Fitting a minibinder to a nuclear transport factor 2 family protein

A site that mixes greasy side chains with hydroxyls and charges poses two problems at once. A binder has to cover the nonpolar surface while finding partners for the polar groups it cuts off from water. That was the task with this nuclear transport factor 2 family protein from a Thermoplasmatota archaeon. Structures and outcomes here all came from computation, and no binding was measured.

The target sequence: MQHTTKSETVLMAFERYIDAFNNCDLEEIKRQLNVDVEIQFNGAIASQGRDTIIPDYDSDFKIGKQVEVTRGPVIQDNGETVDVDVTLVATTPGIEVVQLDVVYKYDVSSMTQVRHIIDNVKKLSS

The starting minibinder, 82 residues long: SEEEAFAEAVRMLRGIIEEFREFGPKNEEEAELLEEAEEFLEEAEESAEDEDASDEEIEELREEAEEHRQELIKILVRRFYG

Structure prediction before any mutation:
Amino acid sequence: MQHTTKSETVLMAFERYIDAFNNCDLEEIKRQLNVDVEIQFNGAIASQGRDTIIPDYDSDFKIGKQVEVTRGPVIQDNGETVDVDVTLVATTPGIEVVQLDVVYKYDVSSMTQVRHIIDNVKKLSS
Amino acid sequence: SEEEAFAEAVRMLRGIIEEFREFGPKNEEEAELLEEAEEFLEEAEESAEDEDASDEEIEELREEAEEHRQELIKILVRRFYG
């Protein structure tokens, strides 16, 4: 595999990130997150910092949240960054099902996620 | 203008309050934060109609609207973060 492109490398990392989430692999989640990762929601900063958001992943794991990619991933190479554009359906058993659009921005040099841009959140009816 | 920026902040706060209501507060703490934001929104909408409000008063209200909005955003993101 001597010709893996930047986009292919990021796609494989993103697939590992989704698998890690669904298998409660917090160590892989930590490896994927830039220390200064930024979470945006509807154009505003919702959270900053890996250490700030890691407890949220722990909470998701405890309540059994699972995610499924239902659109994309659509990859966009911006040079120093690569965007992974998806629609997710997040299921929390017995509680709710939520659909959201997310752009995961990867920094190519570190291969970590520097920004999650969340938009179009919908509560799906049961 | 400052009035335009304030009106935009109020519209954005109203939008996030409506989204929060759709999901519903999960506990008493969230319910209190939502009630505080709703009470402020009513006050802000009344102040938008006040011809005598100073530019400084309008800017303070705009900043407070943004604070409420950011607080609700953080809670919502945690509800569906993945």

The start could not be placed on the target with confidence. A script made each mutant from the running best, against which it was then compared.

The first mutant, Q70A, scored level with the start. Trimming this glutamine in the binder's third helix left an alanine with no lasting hold on the target.

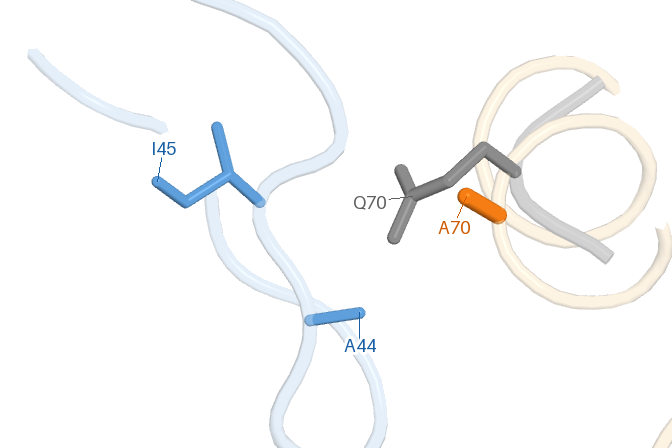
Q70A near target Ala44 and Ile45, with the old side chain gray, the new one orange and target residues blue. Here and below, any dashes link polar atoms that lie close in one sampled model; a bond that most other predictions lack is treated as absent in the text.

Q70Y with R79E also made little difference in silico. The pair added an aromatic ring and reversed a charge on the third helix, but the binder's position remained uncertain.

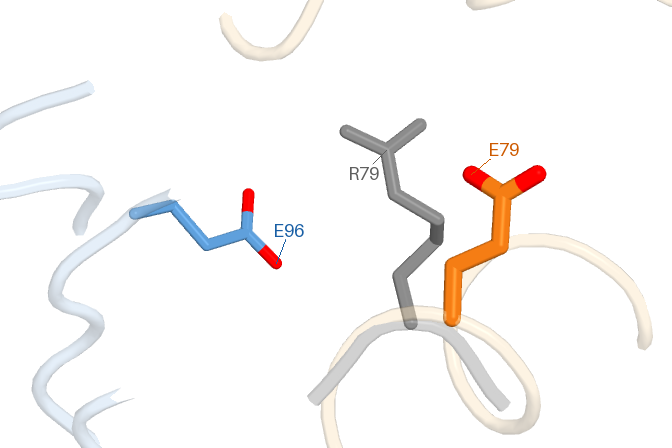
R79E with target Glu96.

E22D, R79E, F80Y and Y81Q together scored below the start. They shortened an acid in the first helix and made the binder's far end more polar. With no reliable pose, contacts could not explain the drop.

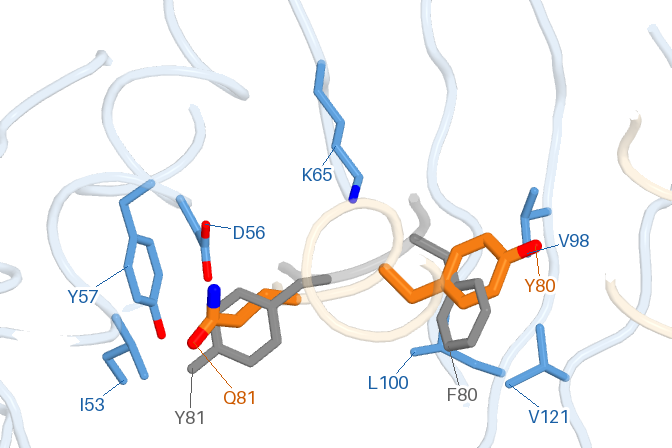
Y81Q and F80Y with target Asp56, Tyr57, Lys65 and Val98.

I73V was predicted to be tolerated, without a gain. Valine is a carbon smaller than isoleucine but still branches next to the backbone, and this third-helix change left the docking unresolved.

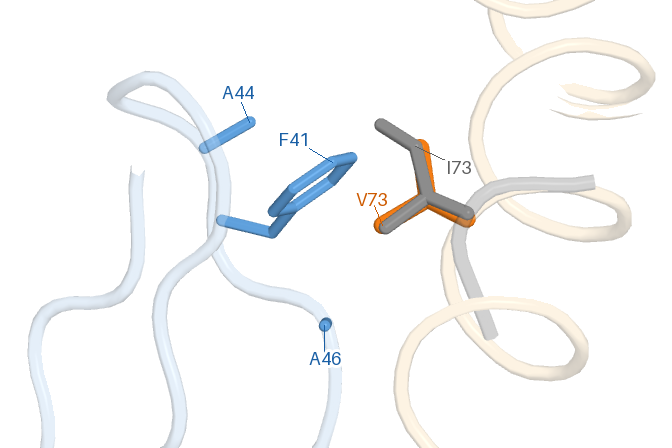
I73V with target Phe41, Ala44 and Ala46.

F23M with F80K underperformed in silico. The first and third helices each lost an aromatic ring, one to a flexible nonpolar chain and one to a positive charge. Neither change could be singled out.

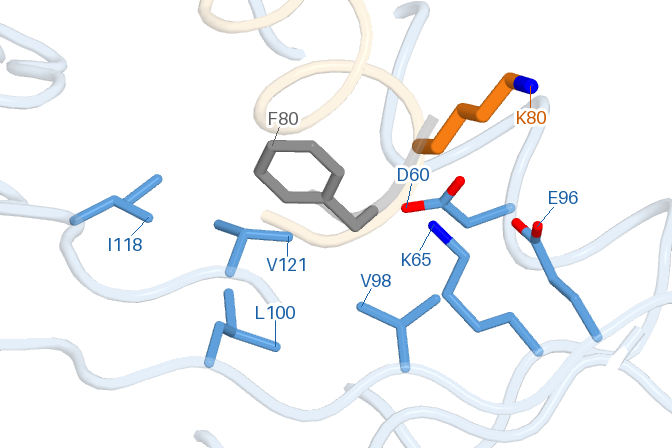
F80K with target Asp60, Lys65, Val98 and Ile118.

For E22K, L76I, R78A and F80H, predicted binding was weaker. This mutant reversed one charge, removed another, reshaped a leucine and put a polar ring in place of binder Phe80. It yielded no dependable pose.

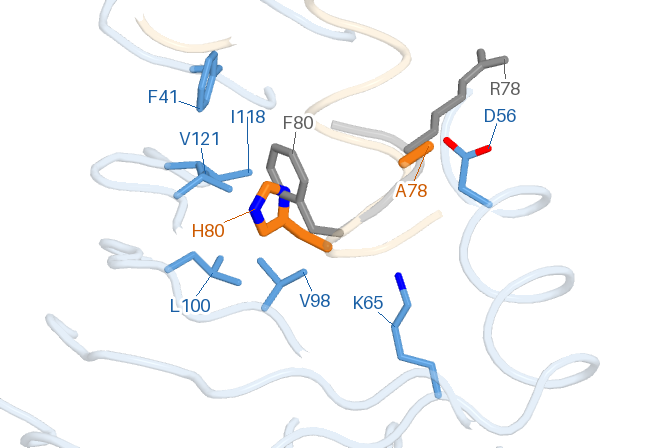
F80H and R78A with target Phe41, Asp56 and Val98.

Q70Y with F80R scored below the start, again without clear placement. Since Q70Y had been part of a neutral pair, suspicion fell on exchanging the phenylalanine for a charged arginine.

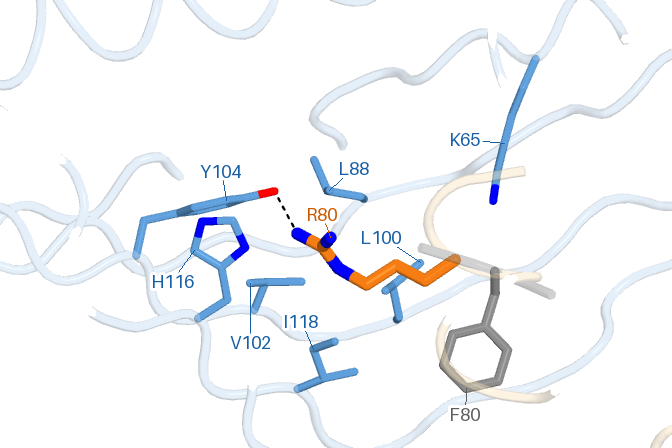
F80R with target Leu100, Tyr104, His116 and Ile118.

Q70K with I73G was predicted to be damaging. Glycine tends to loosen a helix, which may have hurt, but the lysine arrived with it and no trustworthy contacts were available.

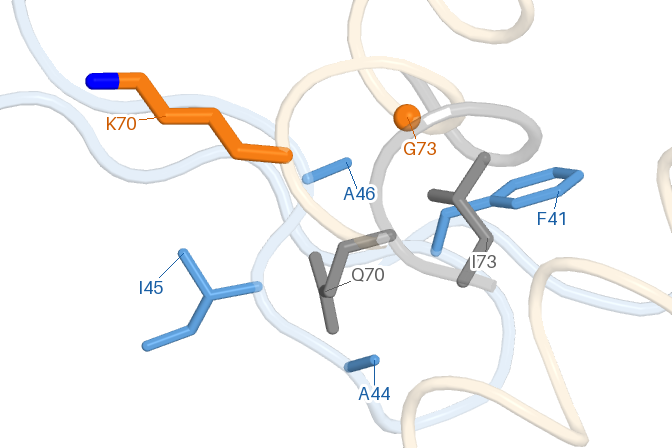
I73G and Q70K with target Phe41, Ala44, Ile45 and Ala46.

R78K scored about the same as the start. It kept a positive charge on the third helix and did nothing to settle the pose.

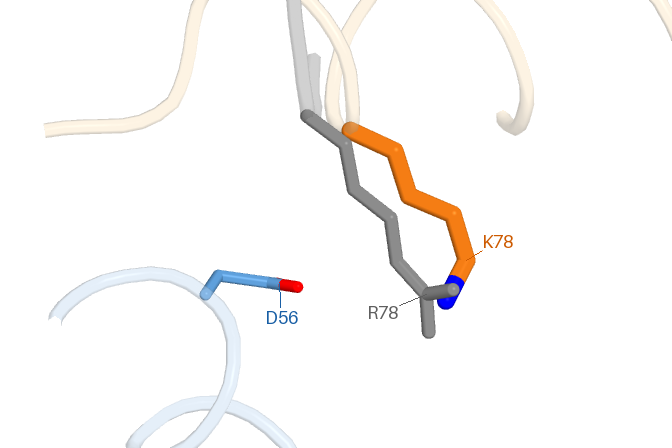
R78K with target Asp56.

G82D underperformed in silico. It gave the binder's flexible last residue an acidic side chain beside the terminal carboxylate, but the docking was too uncertain to show why that cost anything.

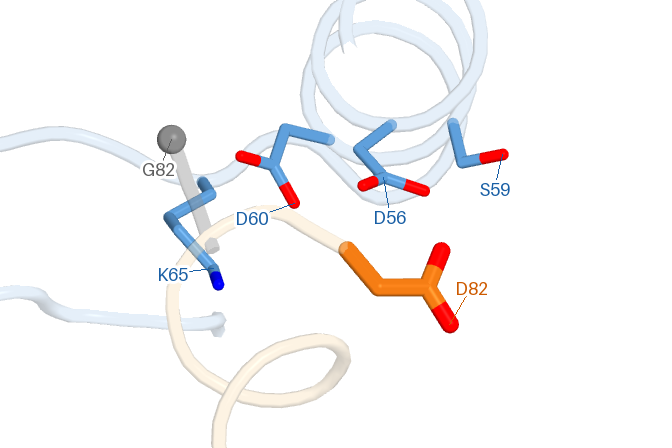
G82D with target Asp56, Ser59, Asp60 and Lys65, the old binder laid onto the new pose.

I73A was predicted to stabilize the complex and became the running best. Where there had been no credible pose, binder Ala73 now rested against Ala46 on a target strand. Alanine is both small and good at forming helices, so it plausibly let the third helix approach closely. That would fit the earlier mutants, since valine kept much of the bulk and glycine offered no methyl group for packing.

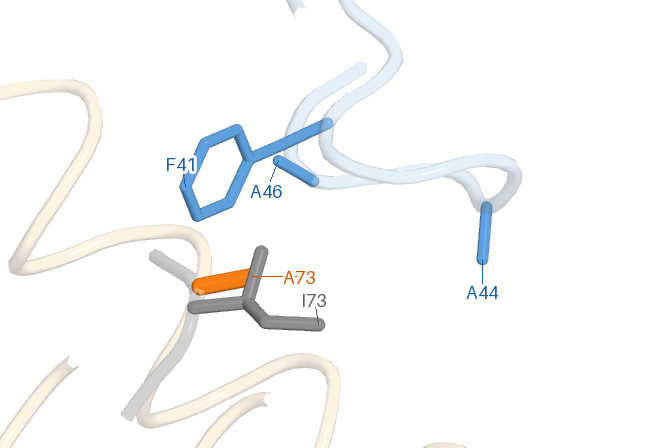
I73A with target Phe41, Ala44 and Ala46.

G15Q left predicted binding essentially unchanged and was not kept. The glycine in the binder's first helix had made no consistent contact, and the glutamine only grazed target Asn42.

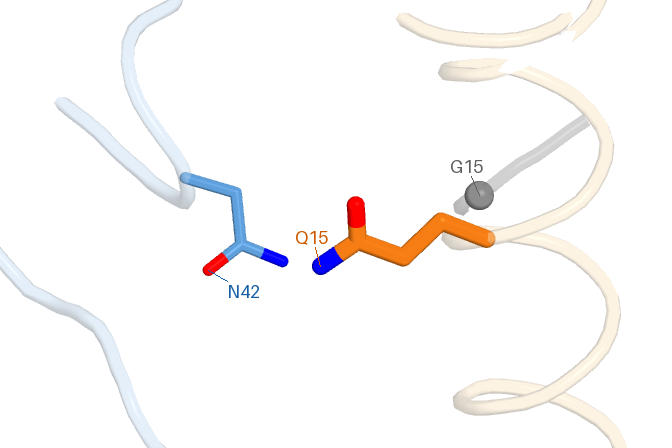
G15Q with target Asn42.

I16K, E19L, K26F and F80Y scored far below the running best, and the pose became uncertain again. Binder Glu19 and Lys26 had only brushed the target, but Ile16 had leaned on target Phe41, and binder Phe80 had nestled against target Phe41, Val98 and Val121. Bringing a charge and a hydroxyl to those nonpolar contacts was a likely cause, though the changes were not separated.

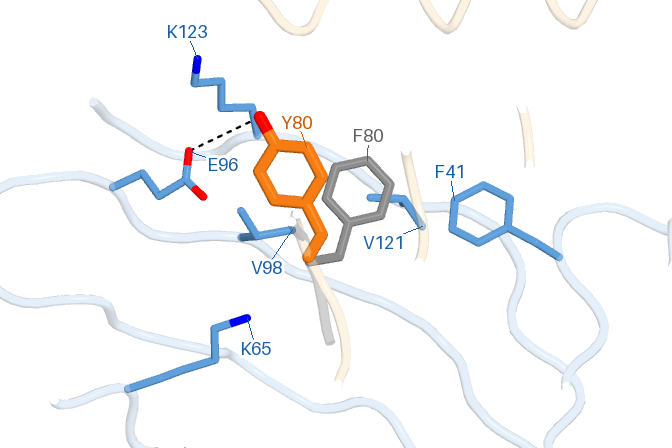
F80Y with target Phe41, Lys65, Val98 and Val121.

E19D was predicted to be neutral. The binder's glutamate had lightly touched target Phe41, Asn42 and Val121, while the shorter aspartate formed a hydrogen bond with Asn42. Such a bond may gain little over one to water, and the running best stood.

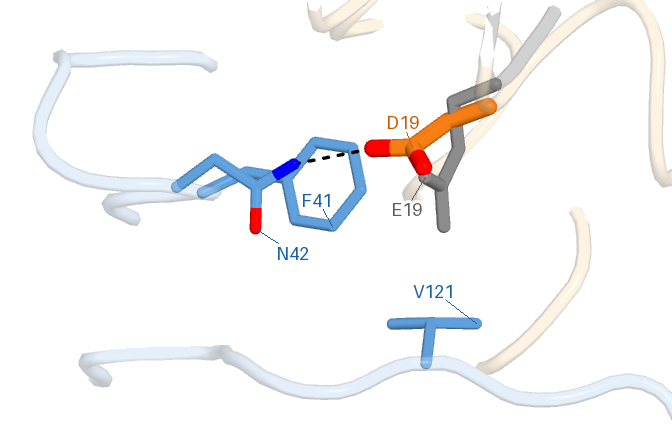
E19D with target Phe41, Asn42 and Val121.

R78K with F80Y was predicted to destabilize the complex, and the pose was lost. Binder Arg78 had formed a salt bridge with target Asp56, while binder Phe80 had held its nonpolar patch. Lysine preserves the charge and had been tolerated before, so the tyrosine hydroxyl seemed the likelier problem, although that earlier test used a binder without a settled pose.

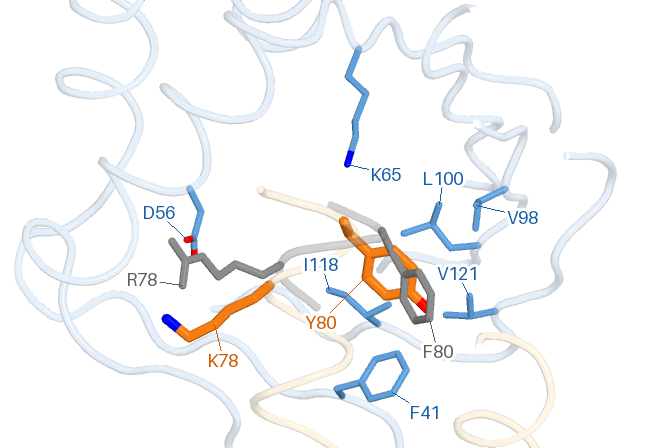
F80Y and R78K with target Phe41, Asp56, Val98 and Val121.

V77A with F80Y underperformed by a wide margin in silico, with no reliable docking. Binder Val77 had packed against target Phe41 and Ile118. Shrinking it while making Phe80 more polar probably undermined both of the third helix's contacts with that target phenylalanine.

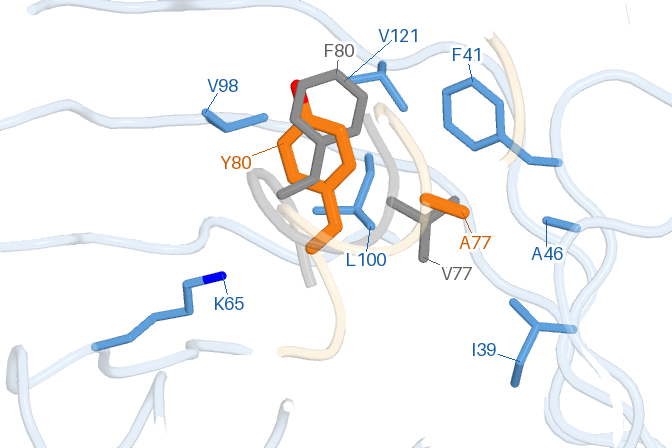
F80Y and V77A with target Ile39, Phe41, Ala46 and Val98.

Y81R with G82V outperformed the running best in silico and replaced it. Binder Tyr81 had lain against target Leu100, Tyr104, His116 and Ile118, hydrogen bonding to Tyr104 and His116. The arginine instead lay along target Asp56 and Tyr57 and formed a salt bridge with Asp60, despite the like charge of target Lys65 nearby.

At the tip, binder Gly82 had offered a backbone hydrogen bond to target Asp60. The valine packed against target Phe21, Val67 and Leu88, with its backbone bonded to target Tyr17 and Tyr104. Binder Phe80 also took over contact with target Ile118 from binder Val77. The tail seemed to have rearranged so that charge met acid and a nonpolar side chain met a pocket, and the credit belonged to the pair.

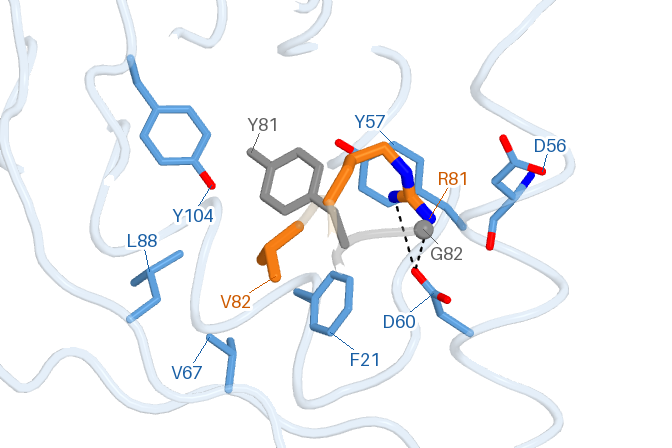
Y81R and G82V with target Phe21, Asp56, Asp60, Val67, Leu88 and Tyr104.

E19L, E22D, A53F and Q70L scored above that design and were all carried forward. Binder Glu19 had by then been lying against target Phe41, and the leucine extended this contact to Val121, a sensible match for two nonpolar partners. Binder Asp22 gained a backbone hydrogen bond to target Lys123 where the glutamate had no steady contact. The binder's loop position 53 stayed clear of the target, and its position 70 still only skimmed the surface.

Elsewhere, binder Phe23 gained packing on target Glu96, binder Lys74 reached target Ala46, and binder Arg69 bonded to the backbone of target Asn42, while binder Arg81 lost a hydrogen bond to the backbone of target Asp56. Leu19 offered the simplest explanation for the gain, but it was never tested alone.

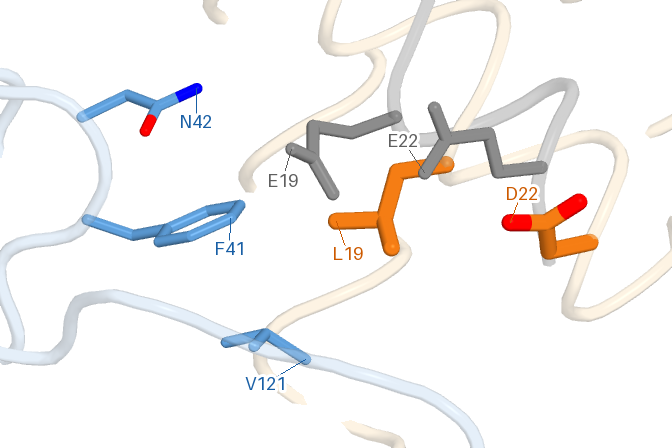
E19L and E22D with target Phe41, Asn42 and Val121.

With R81K and V82M, predicted binding was weaker. The lysine kept the salt bridge to target Asp60, and the methionine kept the valine's packing partners while also reaching target Ala90 and Leu100. However, the terminal backbone lost its hydrogen bond to target Tyr57, and binder Phe80 left target Ile118. The longer methionine may have shifted the tail, though the lysine could also have been responsible.

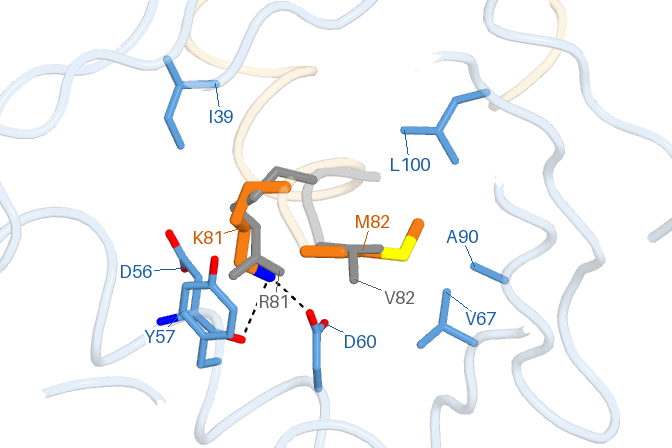
V82M and R81K with target Asp56, Tyr57, Asp60, Val67, Ala90 and Leu100.

The best design overall therefore carried E19L, E22D, A53F, Q70L, I73A, Y81R and G82V. It scored far above the start, and its interface was predicted with confidence.

Its sequence: SEEEAFAEAVRMLRGIIELFRDFGPKNEEEAELLEEAEEFLEEAEESAEDEDFSDEEIEELREEAEEHRLELAKILVRRFRV

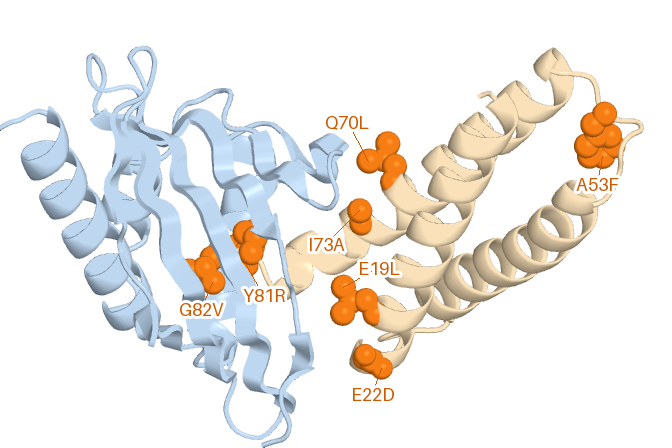
The final complex, with the target pale blue, the binder pale orange and side chains that differ from the start as orange spheres.

The predictions favor a binder that anchors its tail and covers the neighboring target strands with nonpolar side chains. At the tip, they favor a compact valine at binder position 82 against target Phe21, Val67 and Leu88, with its backbone free to bond to target Tyr17, Tyr57 and Tyr104. Just before it, binder arginines at 78, 79 and 81 pair with target Asp56, Glu96 and Asp60, respectively. Binder Ile16, Leu19 and Phe80 cover target Phe41, binder Phe23 lies on target Val98 and Val121, and binder Val77 meets target Ile39 and Ala46. Binder position 73 did best as alanine, the only change to bring a predicted gain on its own.

The main thing to avoid is a polar or charged replacement for binder Phe80. Every mutant containing one scored lower, although each also carried other changes. The predictions likewise argue against bulk at binder position 73 and an acid at 82, and they did not reward a longer tip side chain merely for touching more of the target.